# Recognizing ribosomal protein bS6 with a helical minibinder

A surface that mixes exposed hydrocarbon with charged side chains poses a double problem: a partner must cover the nonpolar patches while leaving each charge either paired or in water. This site on the small ribosomal subunit protein bS6, from an Acidobacteriota bacterium, is such a surface. The binder is a three-helix protein of 78 residues.

Target sequence: MRKYEVIFIVRPDTTEEDVGKLVAQMEGVVAGAGGKVEKVERMGRRRLAYRVARQREGFYVLFLIEGGGDTIKELERRLKVTDSVIKFLTVRIDEELERAAKHKERRAKQQAKKQRPKPAAPPPPSQPPAAVEASEPRP

Starting binder sequence: SEEERREIEELGKRHLLYLIMLFIQVEDPADADRLADLINEGERLIEEGREDPRAAEAAERLYERIERELLEIIRRQQ

Here is the predicted structure of the unmutated complex.
Amino acid sequence: MRKYEVIFIVRPDTTEEDVGKLVAQMEGVVAGAGGKVEKVERMGRRRLAYRVARQREGFYVLFLIEGGGDTIKELERRLKVTDSVIKFLTVRIDEELERAAKHKERRAKQQAKKQRPKPAAPPPPSQPPAAVEASEPRP
Amino acid sequence: SEEERREIEELGKRHLLYLIMLFIQVEDPADADRLADLINEGERLIEEGREDPRAAEAAERLYERIERELLEIIRRQQ
Repeated sequence: MRKYEVIFIVRPDTTEEDVGKLVAQMEGVVAGAGGKVEKVERMGRRRLAYRVARQREGFYVLFLIEGGGDTIKELERRLKVTDSVIKFLTVRIDEELERAAKHKERRAKQQAKKQRPKPAAPPPPSQPPAAVEASEPRP
Repeated sequence: SEEERREIEELGKRHLLYLIMLFIQVEDPADADRLADLINEGERLIEEGREDPRAAEAAERLYERIERELLEIIRRQQ
């Protein structure tokens, strides 16, 4: 079972209603290809991280998907042919999450005698060492 | 190796998604415009890095810089 995050950006001249219809359509594509959309985040109109044509804004939508590679290929195929979608990015997160979890477990077992680090924030375990984040709050 | 290149590409895409999730929190238009330009430069370097390791290394350094700037900007907005 694989997990993916897919972010796609919808043209700013798309109405909120039409964005909602597009989201429902893409959820249907995932389901029809044997996957499951575990989470949908509609982040609203935001500035573009991409310089696409003359566009400065777009609607960002994030899917958290559980499914196979074929599910993702079908979703990406559909996004590519959808005129209102100006950009998308797919990232596999299951393999990295598993590696990070195993690495953290091994370190915890080896460091059982030492003080355990306590991350103060909910950042993903695959980011730079949590110790950097924990060190900022002191005078 | 080909496996190393694939792994680096995937890590770069994960880093890019993380940067985008930070970027959408930026409120100041001038900061947003400047960082969007840097993100686009990084994406261009990633594409070149498929065949040039120096471009891939430059992309990684640029993404680390963008991350630091984004975190600092967001921190000031709180």

The binder's first helix lies across the target's strand residues I7, M43, Y60, L89 and V91, while its second meets the loop carrying A49, Y50, R51 and R56. Every structure here, and every gain, loss or lack of change, is a computational estimate rather than a measurement. Each trial is compared with the working design, the best variant so far, and all substitutions are in the binder.

## 1. I46→M

I46→M is predicted to strengthen binding. Neither side chain at this helix 2 position makes lasting contact with the target, so direct contacts do not explain the gain, although the binder settles differently. M46 enters the working design.

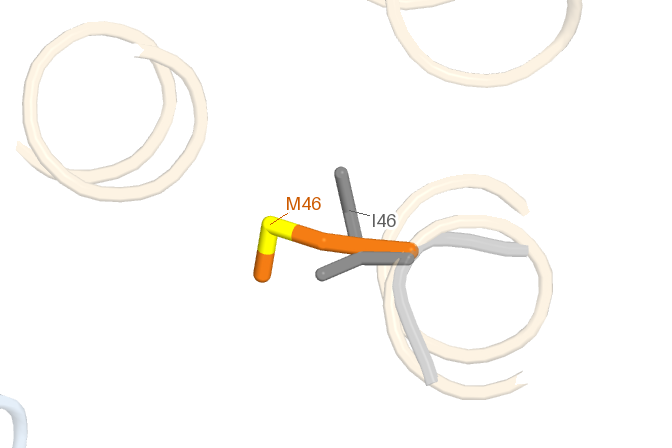
I46→M, with the old binder overlaid on the new pose and no target residue near enough to draw; close-ups show old side chains gray, new ones orange and target residues blue. Only one of the repeated predictions is pictured each time, with dashes for its possible hydrogen bonds; some don't hold up in repeat predictions, and the text doesn't count them.

## 2. K13→Y/I24→E

With K13→Y/I24→E, the design is far less likely to bind, by the model. In helix 1, K13 rests on the target's L89 and I24 on its M43, R46 and Y60; the variant has no reliable placement. Burying a carboxylate in place of isoleucine may be costly, but the two effects cannot be separated.

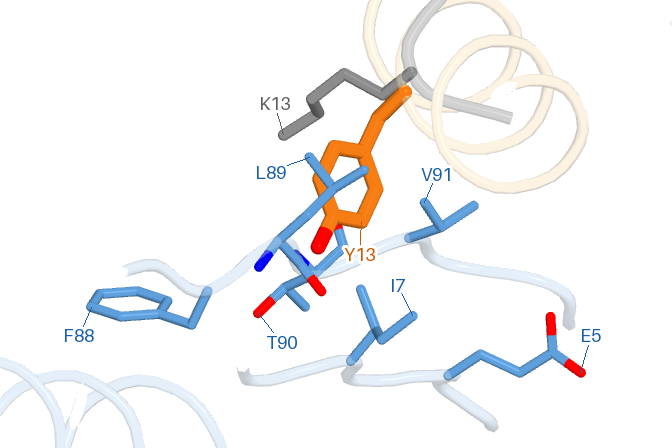
K13→Y, overlaid on the earlier pose, with target residues including I7, L89, T90 and V91.

## 3. I20→W

I20→W makes predicted binding much weaker. The helix 1 isoleucine nestles against the target's Y50 and Y60, and with tryptophan no convincing complex emerges. An indole can suit aromatic neighbors, but here it probably needs more room than they offer.

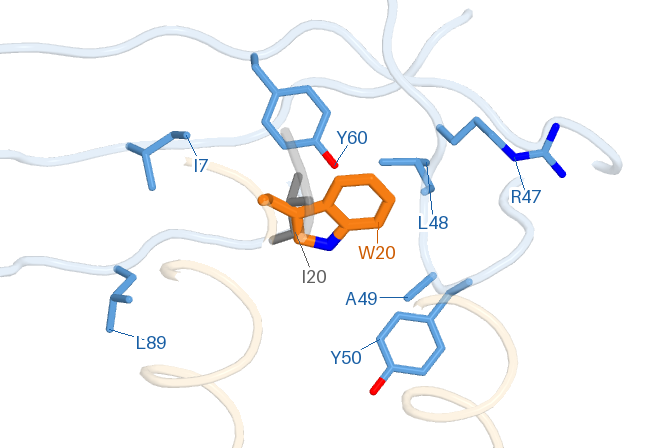
I20→W with target residues including A49, Y50 and Y60.

## 4. A36→E/E72→R

Predicted affinity falls sharply with A36→E/E72→R. In helix 2, A36 sits against the target's A49. Glutamate instead pairs with target R47, R51 and R56, touches Y50 and hydrogen-bonds to the R51 backbone. The binder moves, and target R47 gains a salt bridge to binder D33 but loses binder P29. Position 72, in helix 3, stays out of contact. The added ion pairs may not repay the cost of dehydrating a charge and disturbing a close fit.

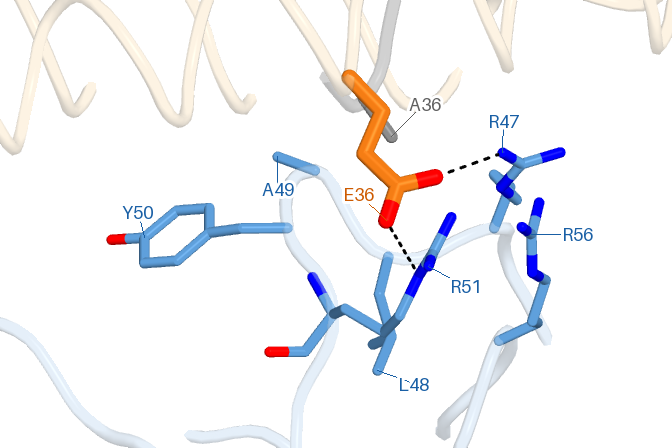
A36→E with target residues including R47, A49, R51 and R56.

## 5. K13→L/R14→K

K13→L/R14→K is predicted to weaken binding. The two helix 1 positions keep their respective target partners, L89 and V91, but the binder shifts and its P29 leaves target R47. Keeping the same neighbors apparently does not guarantee the same fit.

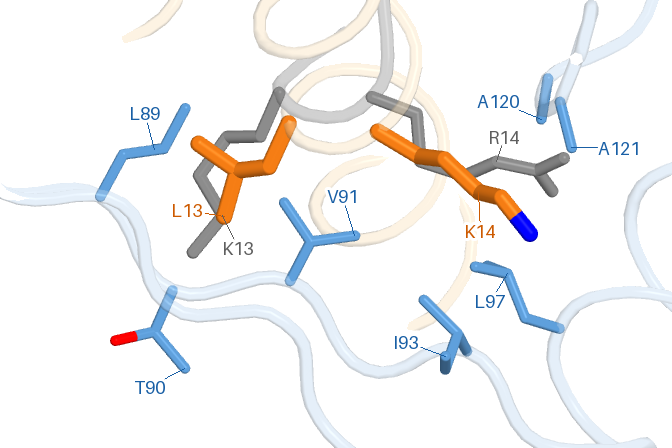
K13→L/R14→K with target residues including L89, T90 and V91.

## 6. A36→L/E43→D

By the model, A36→L/E43→D leaves the design much less likely to bind. Beforehand, A36 touches the target's A49, while E43, also in helix 2, lies against its Y50 and pairs with its K87. The variant cannot be placed with confidence. Leucine may crowd the loop, the shorter aspartate may reach the lysine poorly, or both.

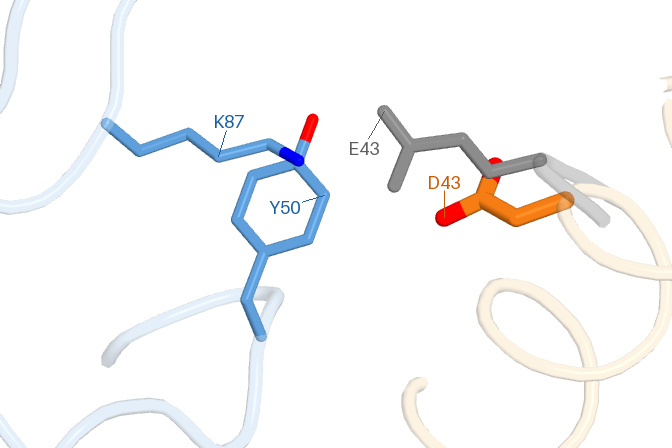
E43→D, overlaid on the earlier pose, with target Y50 and K87.

## 7. R14→M/A36→S

Predicted binding is far weaker with R14→M/A36→S. Methionine retains arginine's contact with target V91 and adds E96, while serine trades alanine's packing on target A49 for a hydrogen bond to its backbone. In the altered pose, binder E60 pairs with target R107. Losing the arginine or putting a hydroxyl in a snug nonpolar contact could outweigh these additions.

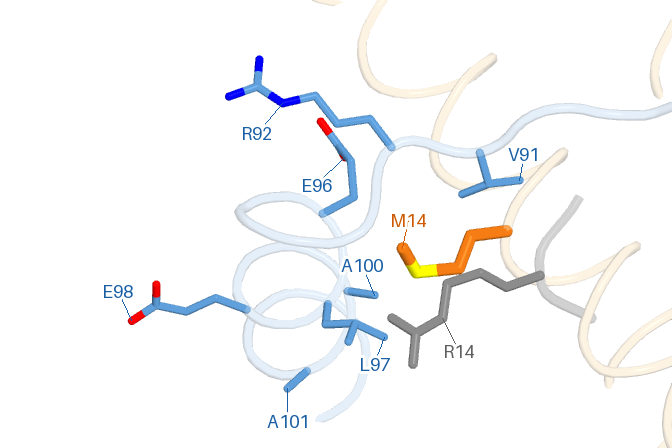
R14→M with target residues including V91, E96 and E98.

## 8. I24→W

On substituting I24→W, predicted affinity falls steeply. Tryptophan meets the same target residues as isoleucine: M43, R46 and Y60. The binder moves, however, separating its M21 from target M43 and its P29 from target R47, while its Y18 and D33 gain contacts with target P129 and R51. The large ring seems to fit only at its neighbors' expense.

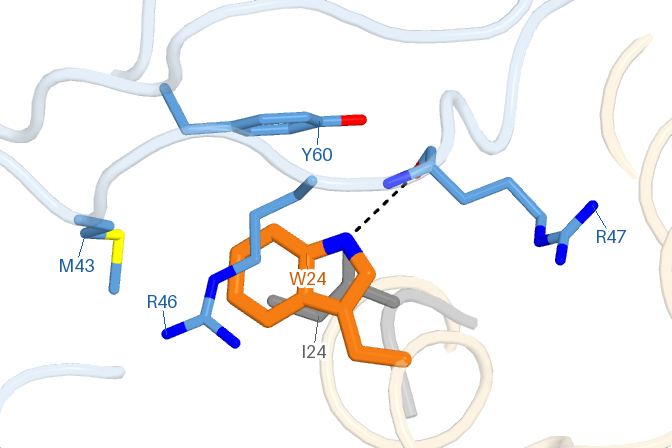
I24→W with target M43, R46, R47 and Y60.

## 9. E27→A

E27→A leaves predicted affinity essentially unchanged. The pose shifts, but neither residue at this loop position holds a contact with the target, suggesting that the charge matters little. The working design still carries only I46→M.

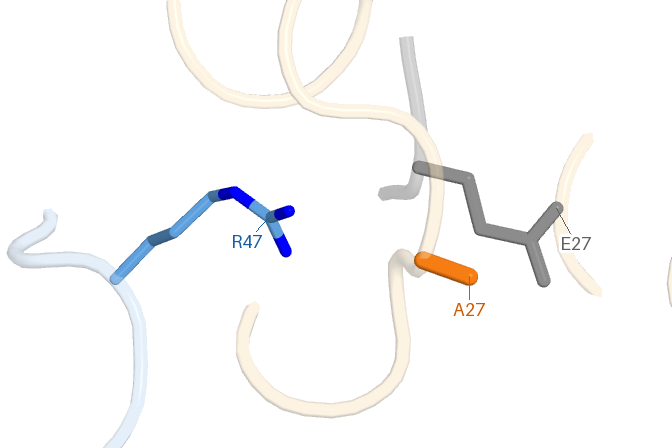
E27→A with target R47.

## 10. E7→I

Predicted affinity rises with E7→I. The helix 1 glutamate only grazes the target's A100, whereas isoleucine packs against it in an adjusted pose. A branched hydrocarbon plausibly covers this nonpolar spot on the target's helix better than a carboxylate does. I7 is carried forward.

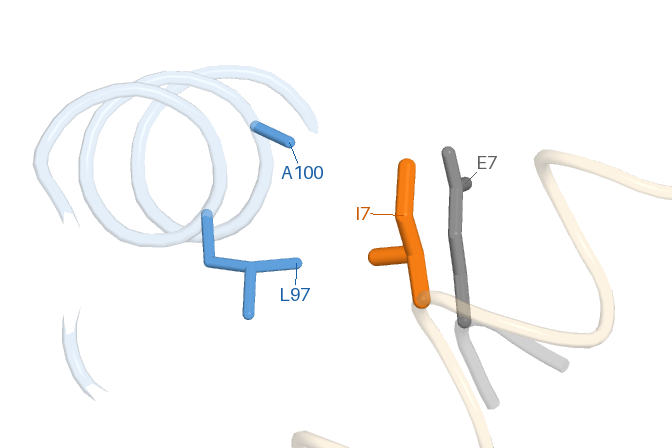
E7→I with target L97 and A100.

## 11. I24→E/D33→E

The I24→E/D33→E variant is far less likely to bind, by the model. In the working design, I24 lies against target R46 and Y60, and D33 in helix 2 pairs with target R56; the variant finds no dependable pose. Position 33 keeps its charge, so lost nonpolar packing at 24 is the likelier cause, though it is not isolated.

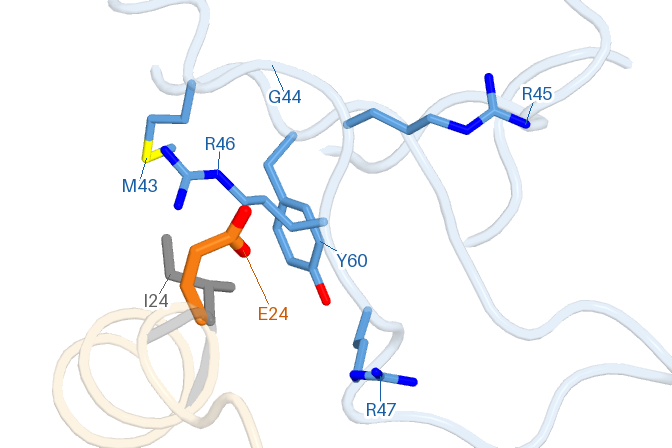
I24→E, overlaid on the earlier pose, with target residues including M43, R46 and Y60.

## 12. E9→Y/E64→R

With E9→Y/E64→R, predicted binding is much stronger. Position 9 in helix 1 has no persistent target contact before or after. In helix 3, E64 brushes target P119, and arginine has no stable partner. The binder repositions, but the contacts do not account for the gain or show which substitution matters. Both join the working design.

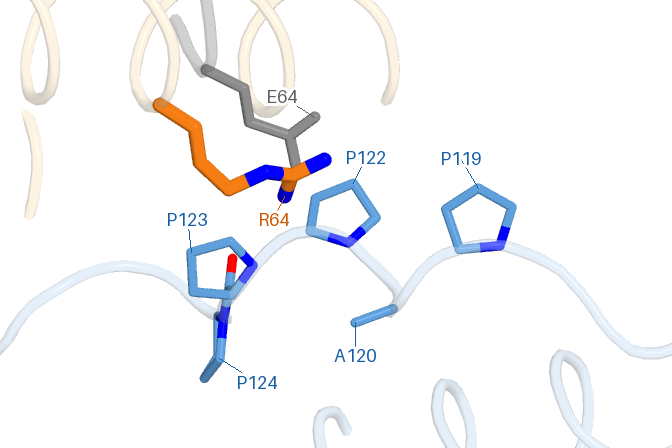
E64→R with target residues including P119, A120 and P122.

## 13. I24→Y

I24→Y is predicted to weaken binding. Isoleucine contacts target R46 and Y60; tyrosine keeps R46 but exchanges Y60 for M43 as the binder shifts. Like tryptophan, it appears to match this patch less well than a compact aliphatic group.

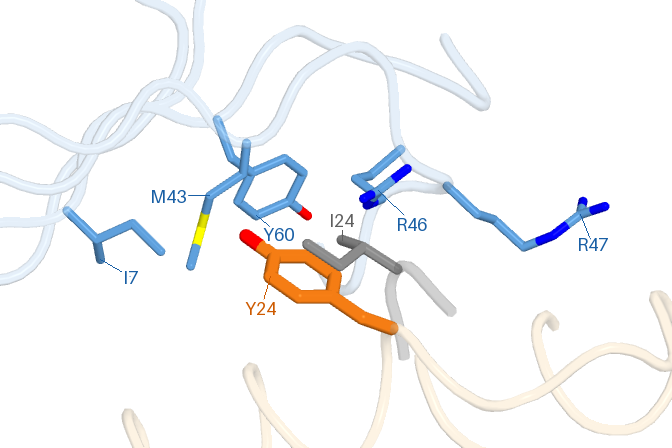
I24→Y with target residues including M43, R46 and Y60.

## 14. E67→S

Predicted binding is about the same after E67→S. Neither residue at this helix 3 position engages the target steadily. A change of pose brings binder H15 and Y18 against target P124 and P125 without evident benefit, and the working design keeps E67.

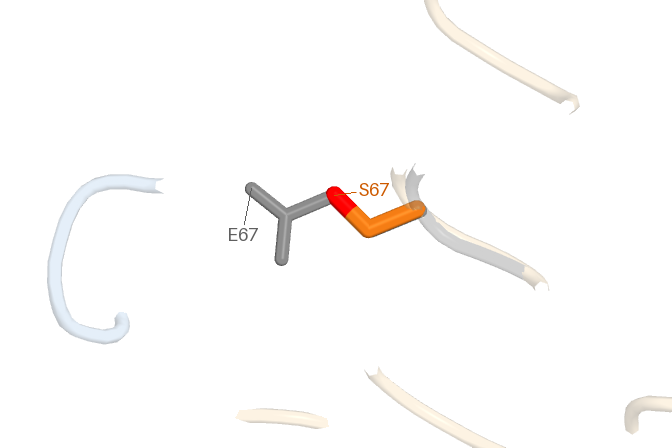
E67→S, with the old binder overlaid on the new pose and no target residue near enough to draw.

## 15. K13→G

K13→G is predicted to weaken binding greatly. In the working design, lysine lies on target L89 and hydrogen-bonds to the T90 backbone; glycine does neither. As the binder moves, its E10, L11 and R14 lose target L97, A101 and E98, respectively. Lysine probably anchors this stretch, and glycine may also loosen the helix.

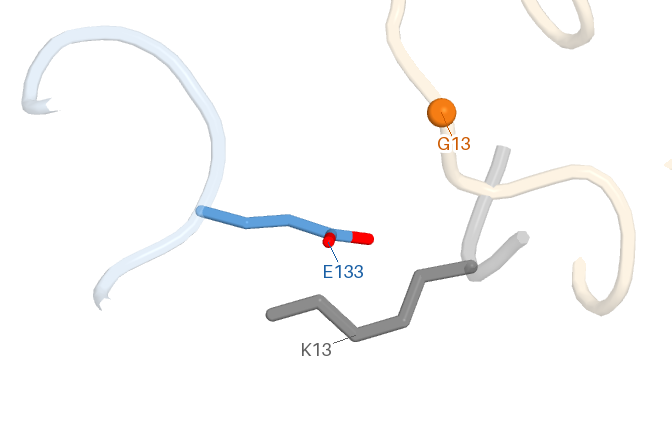
K13→G, with the old binder overlaid on the new pose and target E133 drawn.

## 16. I7→M/K13→F

For I7→M/K13→F, predicted affinity falls a long way. I7, which by now rests on target L97, gives way to a methionine that only skims target A100 in a shifted pose. Phenylalanine preserves the contact with target L89, but its ring cannot replace lysine's hydrogen bond to T90. Either loss could contribute.

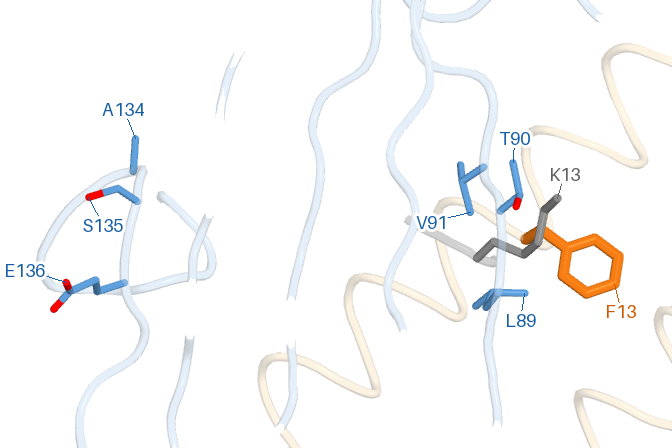
K13→F with target residues including L89, T90 and V91.

## 17. L17→H/I39→W

L17→H/I39→W makes the design much less likely to bind, by the model. L17 in helix 1 covers the target's E5, I7 and V91, and I39 in helix 2 touches its A49. No trustworthy complex remains after the change. A polar imidazole may suit the strands poorly, and tryptophan may overfill the space beside the loop.

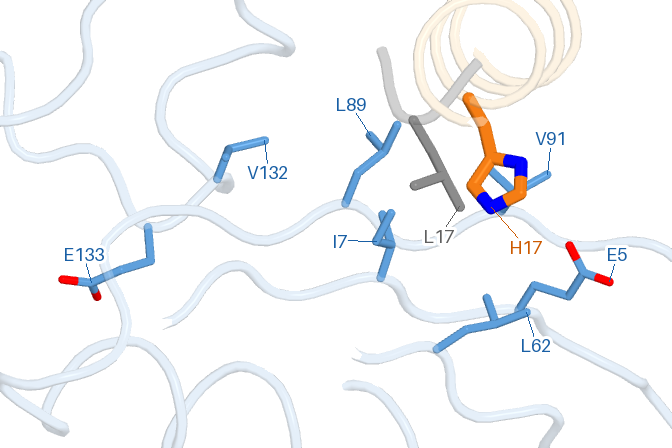
L17→H with target residues including E5, I7 and V91.

## 18. K13→Q/E43→R

Predicted binding is far weaker for K13→Q/E43→R. K13 holds the target's L89 and T90, and E43 pairs with its K87, whereas the variant has no well-defined placement. Arginine would turn that ion pair into a repulsion, and glutamine may lack lysine's reach, but their shares are unresolved.

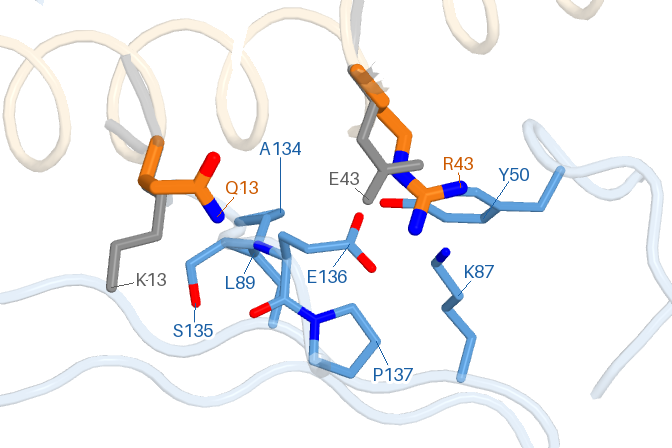
K13→Q/E43→R, overlaid on the earlier pose, with target residues including Y50, K87 and L89.

## What the target asks of a binder

The best design comes from trial 12 and carries E7→I/E9→Y/I46→M/E64→R. Its complex is modelled with confidence, and its predicted binding is much stronger than that of the start.

Final binder sequence: SEEERRIIYELGKRHLLYLIMLFIQVEDPADADRLADLINEGERLMEEGREDPRAAEAAERLYRRIERELLEIIRRQQ

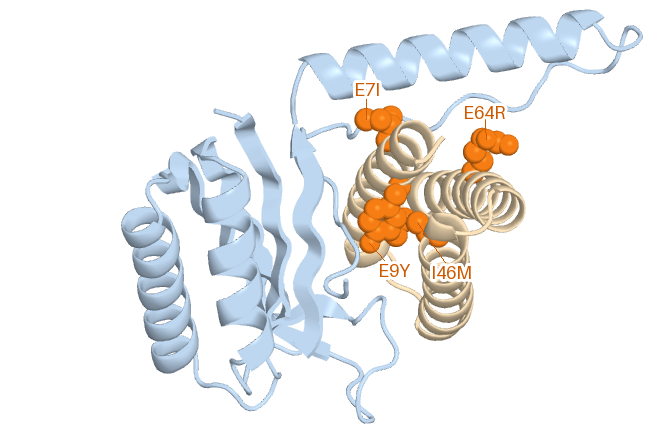
The final complex, with the target pale blue, the binder pale orange and side chains that differ from the start as orange spheres.

The predictions favor aliphatic side chains of moderate size along binder helix 1: I7 against the target's helix, L17 on its strands, I20 against its Y50 and Y60, and I24 beside its R46 and Y60. At binder position 13 they favor lysine, which offers both packing and a hydrogen bond to the target's backbone. The neighboring R14 touches target V91 and L97 and pairs with E98.

On helix 2, the favored design sets a small A36 and an aliphatic I39 against target A49, with acidic D33, D37 and E43 facing the target's basic R51, R56 and K87. These preferences rest on modelled contacts and paired substitutions, so they are less certain individually. Binder M46 and the Y9/R64 pair are also favored, despite having no steady target contact.

The predictions argue against tryptophan at binder position 20, aromatic rings at 24 and glycine at 13. More tentatively, they disfavor charge at 24, anything larger than alanine at 36 and charge reversal at 43. Extra contacts appear to be worth little here when they disturb the existing fit.